How does a binder grip a surface where greasy side chains lie among charged ones? On this T9SS type A sorting domain-containing protein from Soonwooa sp., strands and loops offer isoleucine, valine, leucine and tyrosine, mixed with lysines, an arginine and acidic groups that are costly to strip of water.

Target sequence: MVASNGVKASKLTVNVYPNLVIDDINIDLRTSKDGVAKIELYSLDGKLLKYENENLSNGINHIKVVFAQAAKGTKNLILVINTPEGNRISKKLVIK

Starting nanobody: EVQLVESGGGLVQAGGSLRLSCVASGITGELVWMAWYRQPPGNERDWVATIFAGYTFYADSVKGRFTVSRDNAKNTLYLQMNSLEPEDTATYYCWDVFRDIWGQGTLVTVSS

In silico complex, binder last:
Amino acid sequence: MVASNGVKASKLTVNVYPNLVIDDINIDLRTSKDGVAKIELYSLDGKLLKYENENLSNGINHIKVVFAQAAKGTKNLILVINTPEGNRISKKLVIK
Amino acid sequence: EVQLVESGGGLVQAGGSLRLSCVASGITGELVWMAWYRQPPGNERDWVATIFAGYTFYADSVKGRFTVSRDNAKNTLYLQMNSLEPEDTATYYCWDVFRDIWGQGTLVTVSS
Repeated sequence: MVASNGVKASKLTVNVYPNLVIDDINIDLRTSKDGVAKIELYSLDGKLLKYENENLSNGINHIKVVFAQAAKGTKNLILVINTPEGNRISKKLVIK
Repeated sequence: EVQLVESGGGLVQAGGSLRLSCVASGITGELVWMAWYRQPPGNERDWVATIFAGYTFYADSVKGRFTVSRDNAKNTLYLQMNSLEPEDTATYYCWDVFRDIWGQGTLVTVSS
């Protein structure tokens, strides 16, 4: 993948994978400045389950969040990323 | 600055229906993550339903009877409550999770 000023680099703000998560979440996040990202995992009722800070650099960042899956079956969680720019990105996760 | 106001509560017979509204005012942006909670008389607040970016989730006690929805043009969250039971009697609150703002609540009373 060419990291350039092209459409791909300017439009890829966040990618969270895999779609069906077992133990870890991978986050590809583009930021416009250096700083700390706050990464939070919540239950559907709004309770905070896990919190991490990550030091990021301007440009593309690759973050891995490791969590233990305690419950069997399908889980729905909400991932919240507060970027160094002050933006909030949120995604629903399905945990296997 | 941002306010949530619930409405639509009232007295209804068991088996009946009500539609609650939660109107958000003073907001800049979307209502991305919203929830309904209820507080039965003399008890703590219990989670009822969540809407997150178009996905909906429900407590087991209300699945199949309650439906949460959102009208972004009106900045309004709805809770459609069908097949009401006396155990659904409570003050219902909406919560904007990201903004951490609660409404004042609307009372629902279900008579047997």

Every structure and verdict on binding here comes from computation, not experiment. Numbering is sequential along each chain, not by antibody convention.

Initially, the binder's W33 in CDR1, F52, Y55 and F57 in CDR2, and W95 and F98 in CDR3 rest against the target. Framework residues Y37 and T50 hydrogen-bond to the backbone of target D45 and L44, respectively. Each candidate is built on the best design so far, called the reference, and all changes are in the binder.

Problem: What does V32I do to the starting design?

Solution: It is predicted to destabilize the complex. V32 only grazes target S90, and the candidate has no reliable placement, so the contacts leave the cost unexplained.

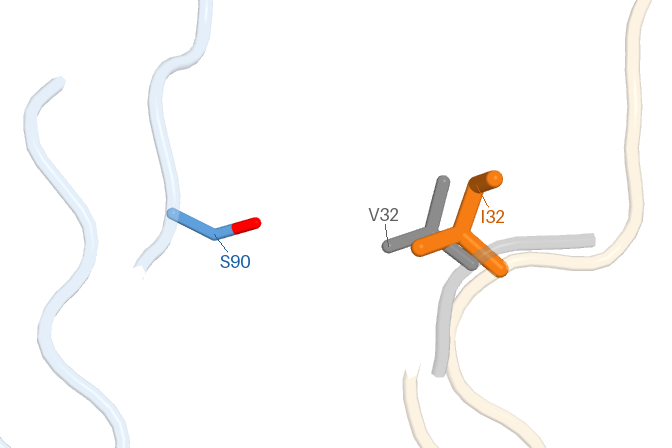
V32I beside target S90, with the old side chain gray, the new one orange and the target's residues blue. Here and below, any dashes link polar atoms that lie close in one sampled model; some don't hold up in repeat predictions, and the text doesn't count them.

Problem: What about V32I+F52L?

Solution: Strong destabilization is predicted, with no trustworthy pose. The F52 ring spans target I78, S90, K91 and K92. Since this candidate fares worse than V32I alone, leucine probably leaves part of that patch uncovered.

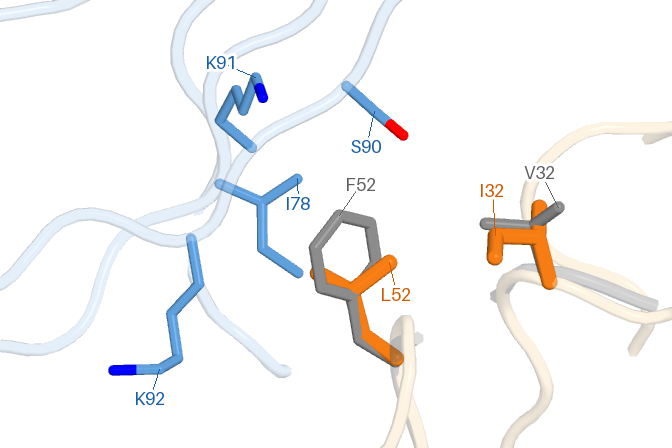
V32I+F52L laid onto the earlier pose, near target I78, S90, K91 and K92.

Problem: How does Y55T+F98H fare?

Solution: The pair is predicted to destabilize the complex greatly. Y55 leans on target K92, and F98 on target V80, R88 and S90. Both replacements offer less nonpolar surface, a plausible cause, though their contacts are uncertain.

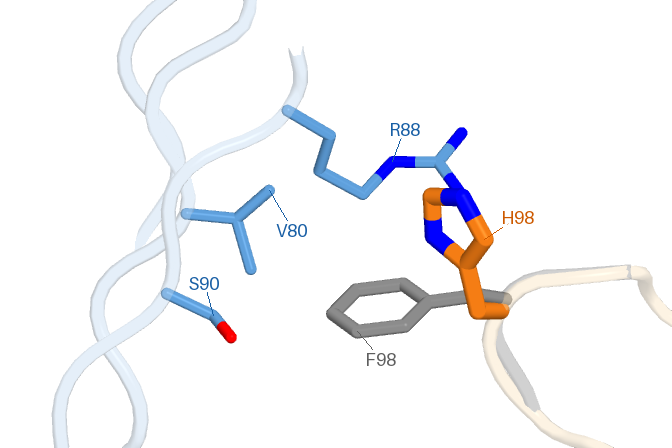
F98H laid onto the earlier pose, near target V80, R88 and S90.

Problem: What follows from F52N+Y55S?

Solution: A large predicted destabilization follows, with no settled pose. Two rings that meet target K92 become small polar groups, presumably poor partners for the hydrocarbon stem of a lysine.

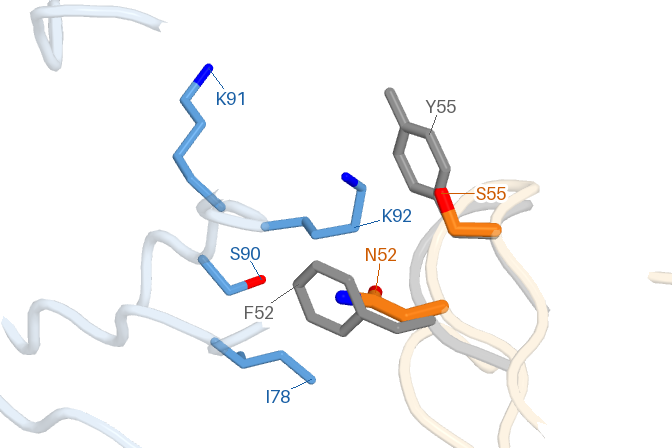
F52N+Y55S overlaid on the earlier pose, with target I78, S90, K91 and K92.

Problem: And F52S alone?

Solution: It too is predicted to destabilize the complex severely. The serine cannot be placed reliably, but this single change suggests that the reference depends on F52 covering target I78 and its neighbours.

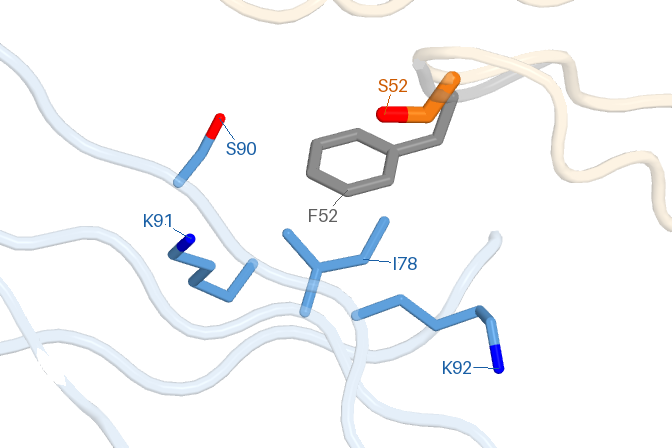
F52S overlaid on the earlier pose, with target I78, S90, K91 and K92.

Problem: What happens with the branched side chains of F52V+F98I?

Solution: The prediction is heavy destabilization, without a dependable pose. Both remain hydrophobic, but they may lack the reach of the rings over target I78 and V80.

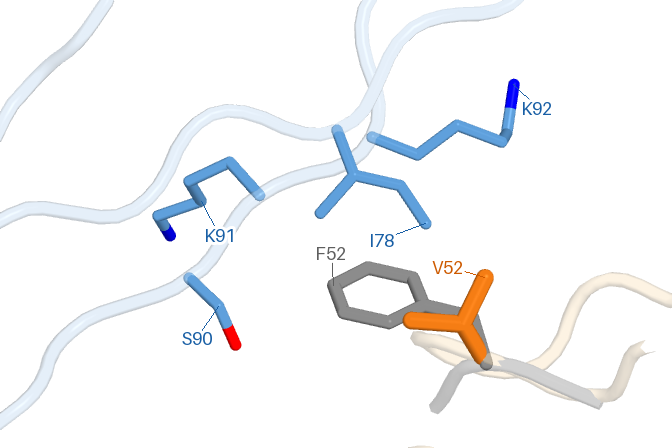
F52V laid onto the earlier pose, near target I78, S90, K91 and K92.

Problem: Where does F52L+Y55W lead?

Solution: It is predicted to stabilize the complex and becomes the reference. L52 keeps only target I78, while W55 extends beyond tyrosine's contact with target K92 to reach I78, S90 and K91. The broad indole apparently takes over the surface that leucine vacates. Binder W47, F57 and V97 also gain contacts with target L44, I78 and G46, respectively.

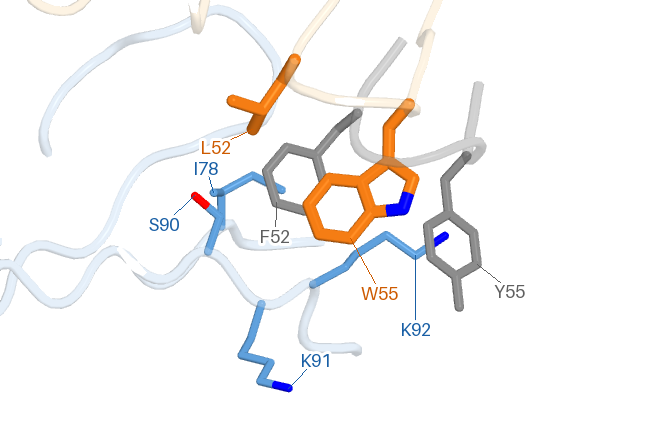
F52L+Y55W with target I78, S90, K91 and K92.

Problem: How do the charges of F57R+F98E affect this reference?

Solution: They are predicted to destabilize the complex sharply, and no clear pose emerges. F57 lies against target L44, I78 and K92, and F98 against target Y42, V80 and R88. Burying charges there probably costs more than any ion pair repays.

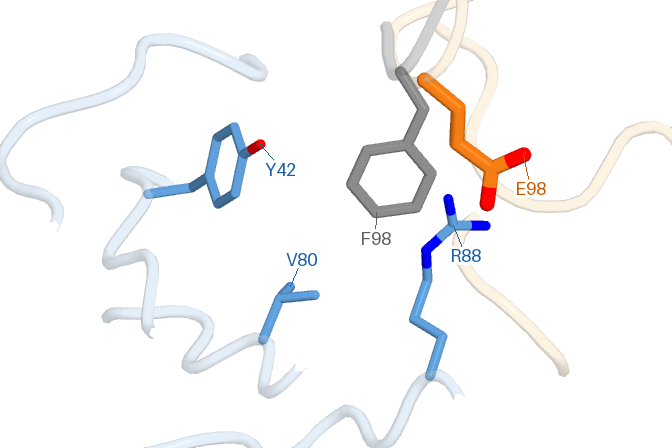
F98E laid onto the earlier pose, near target Y42, V80 and R88.

Problem: What comes of V32T+L52F+V97P+F98T?

Solution: Major destabilization is predicted. The F98 ring is gone, and proline constrains the binder's backbone where V97 meets target G46. With four changes and an uncertain pose, the blame cannot be assigned.

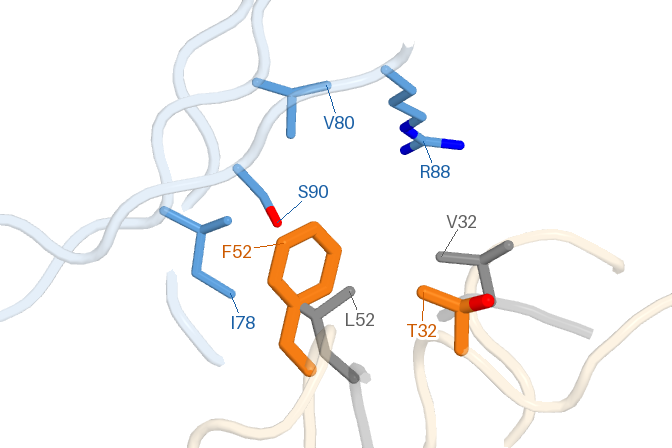
V32T+L52F with target I78, V80, R88 and S90.

Problem: What does the smaller ring of W33F do?

Solution: It is predicted to stabilize the complex and is carried forward. Like tryptophan, F33 touches target Y42, G46 and I78. Binder V97 gains target Y42, while W55 and F57 lose target I78. The smaller ring may let the loops settle more comfortably.

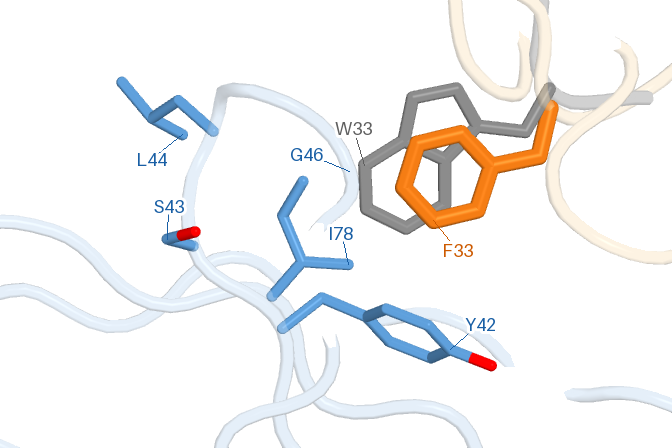
W33F with target Y42, S43, L44, G46 and I78.

Problem: How does F33Y+T50N+L52V+W95T compare?

Solution: This candidate is predicted to destabilize the complex greatly and has no reliable pose. It alters T50, which hydrogen-bonds to target L44, and both rings over target G46, so the fit around that loop may suffer.

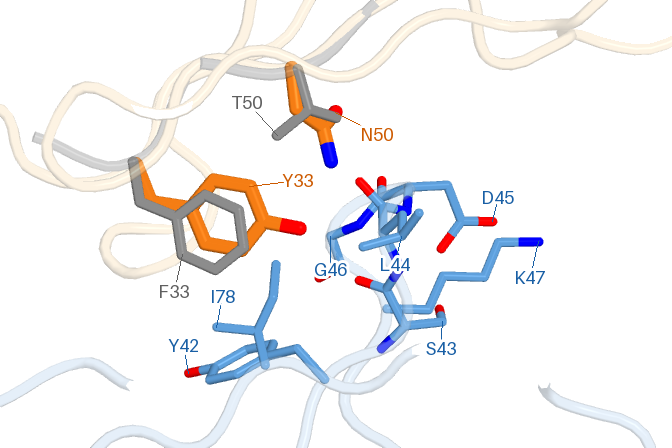
F33Y+T50N overlaid on the earlier pose, with target Y42 through K47 and I78.

Problem: What should we expect of V32G+T50S+L52F+F98A?

Solution: The predicted destabilization is large. S50 keeps the backbone hydrogen bond, and F52 adds target V80 and S90 to I78. However, A98 merely brushes target Y42, and W55 loses target S90. The missing F98 ring is a likely contributor, though not isolated.

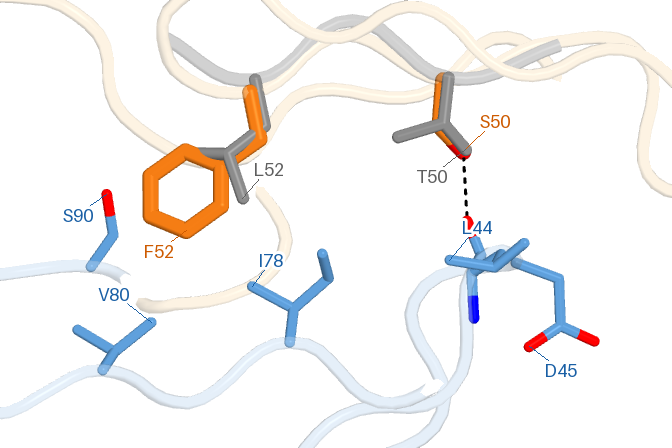
T50S+L52F with target L44, D45, I78, V80 and S90.

Problem: What is the net effect of F57W+W95G?

Solution: It is predicted to destabilize the complex strongly. W57 adds target I78, but G95 loses target G46 and W55 loses target S90. A glycine exposes backbone on which a ring can lie, so uncovering target G46 may be expensive.

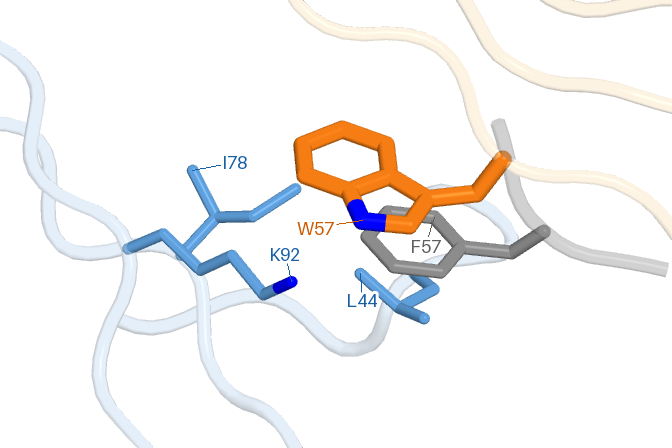
F57W with target L44, I78 and K92.

Problem: How about T50S+F98L?

Solution: Destabilization is predicted. Serine preserves the hydrogen bond to target L44, while L98 retains target Y42 and R88 but misses V80, a lost hydrophobic contact that could explain the result.

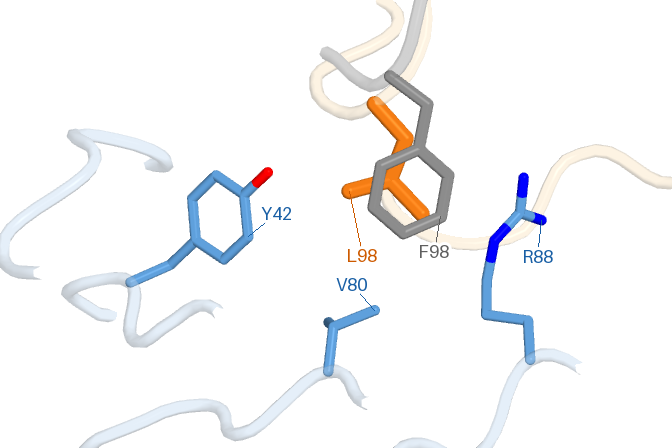
F98L with target Y42, V80 and R88.

Problem: What results from V32I+A53N+G54E+D100N?

Solution: The set is predicted to stabilize the complex, making it the reference. I32 grazes target R88 as valine does, N53 newly brushes target S90, and binder positions 54 and 100 still make no steady contact. These contacts do not explain the gain. Notice that V32I, unfavorable alone in the starting design, is carried forward here.

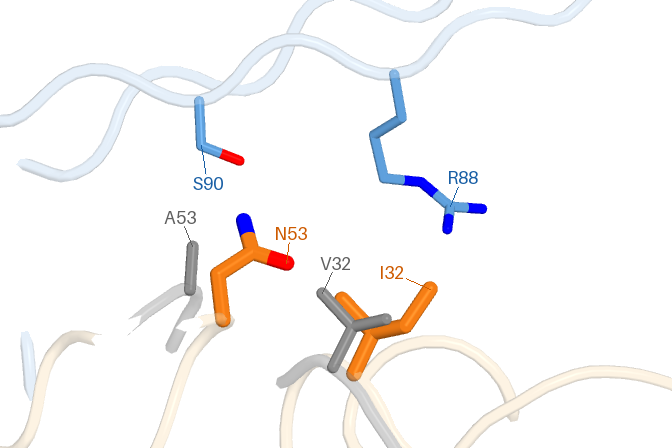
V32I+A53N with target R88 and S90.

Problem: What does I32M+T50E+F57Y+W95Y bring?

Solution: It brings severe predicted destabilization and an unresolved pose. One possible cause is that E50 replaces a hydroxyl bonded to the backbone of target L44 with a negative charge near target D45.

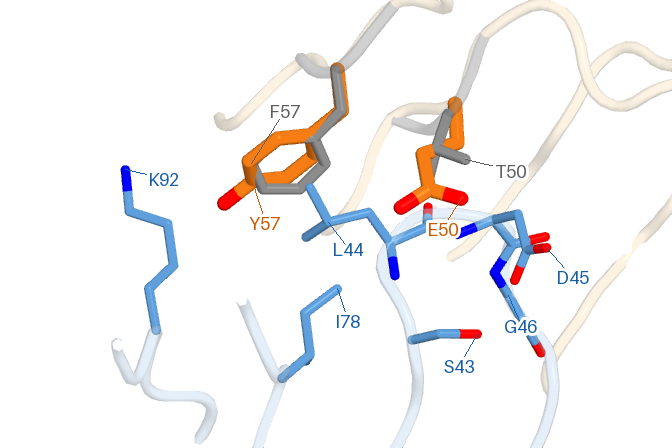
T50E+F57Y laid onto the earlier pose, near target S43 through G46, I78 and K92.

Problem: How does N53L+F98L turn out?

Solution: The pair is predicted to destabilize the complex greatly. L53, like asparagine, only skims target S90, and L98 again misses target V80. That loss may contribute, but hardly explains the size of the drop.

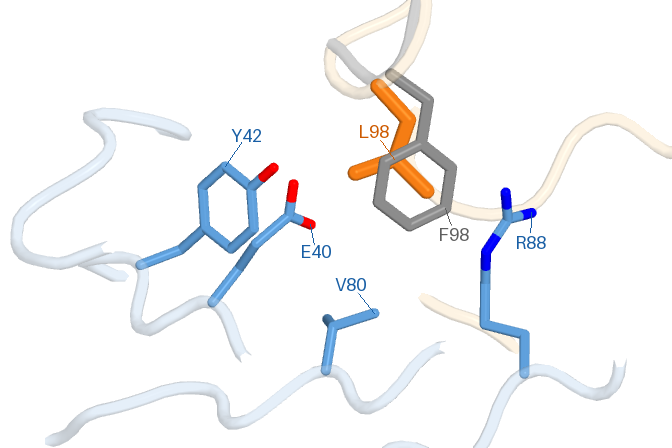
F98L with target E40, Y42, V80 and R88.

Problem: What does the larger side chain of L52W do?

Solution: It is predicted to destabilize the complex. W52 reaches beyond target I78 to S90, K91 and K92, but W55 loses target S90 and K91. The two indoles seem to compete for one patch.

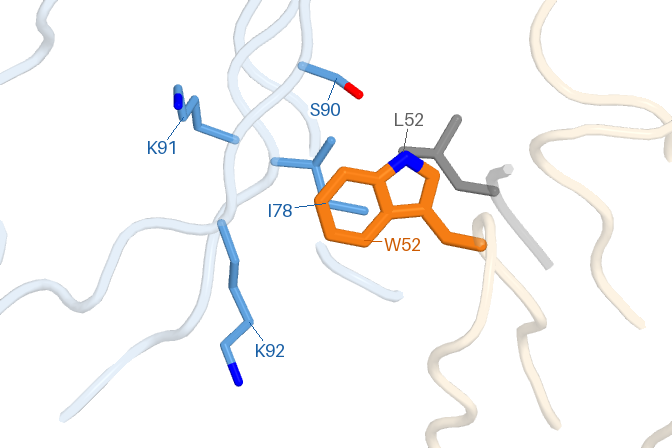
L52W with target I78, S90, K91 and K92.

Problem: Where does F33I+L52A+V97T+F98K lead?

Solution: Strong destabilization is predicted. K98 forms a salt bridge with target E40, while T97 and N53 hydrogen-bond to the target's G46 backbone and S90, respectively. Yet K98 abandons target Y42, V80 and R88, I33 trades target G46 for V80, and W55 loses target K91. The new polar bonds apparently cannot repay the lost aromatic packing.

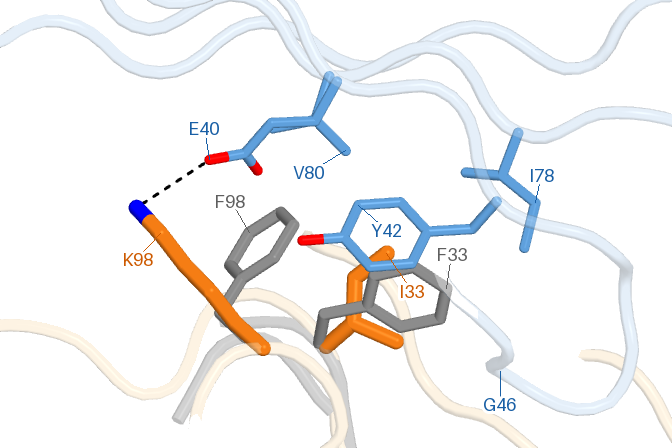
F33I+F98K, with the old binder laid onto the new pose, near target E40, Y42, G46, I78 and V80.

The best design overall is therefore V32I+W33F+F52L+A53N+G54E+Y55W+D100N. It is predicted to form a far more stable complex than the start, with moderate confidence in the modelled interface.

Final sequence: EVQLVESGGGLVQAGGSLRLSCVASGITGELIFMAWYRQPPGNERDWVATILNEWTFYADSVKGRFTVSRDNAKNTLYLQMNSLEPEDTATYYCWDVFRNIWGQGTLVTVSS

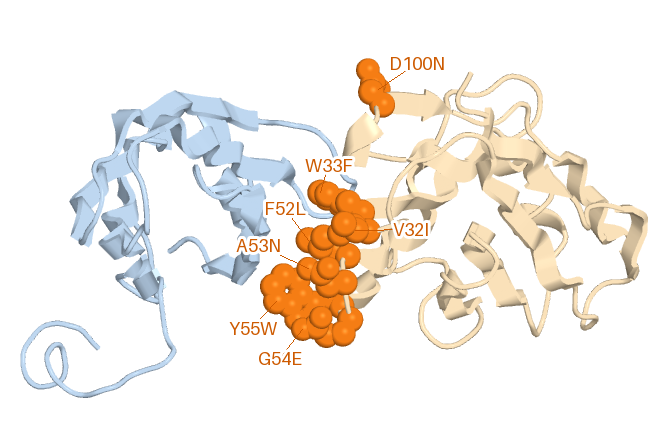
The whole final complex, with the target pale blue, the binder pale orange and the side chains that differ from the start as orange spheres.

What, then, does this target want? The predictions favor broad nonpolar coverage, mostly by rings: binder F33 on target Y42 and G46, W95 on target G46, F57 on target L44 and K92, and F98 on target Y42, V80 and R88. In CDR2 they favor shared work, with L52 on target I78 and W55 along target S90 to K92. In the framework, Y37 and T50 supply hydrogen bonds to the backbone of target D45 and L44, with W47 resting alongside.

The predictions disfavor a small polar residue at binder position 52, or a second tryptophan there beside W55. They also disfavor every candidate that replaces F98 or W95 or puts a charge at binder position 50, 57 or 98, although those changes always come with others.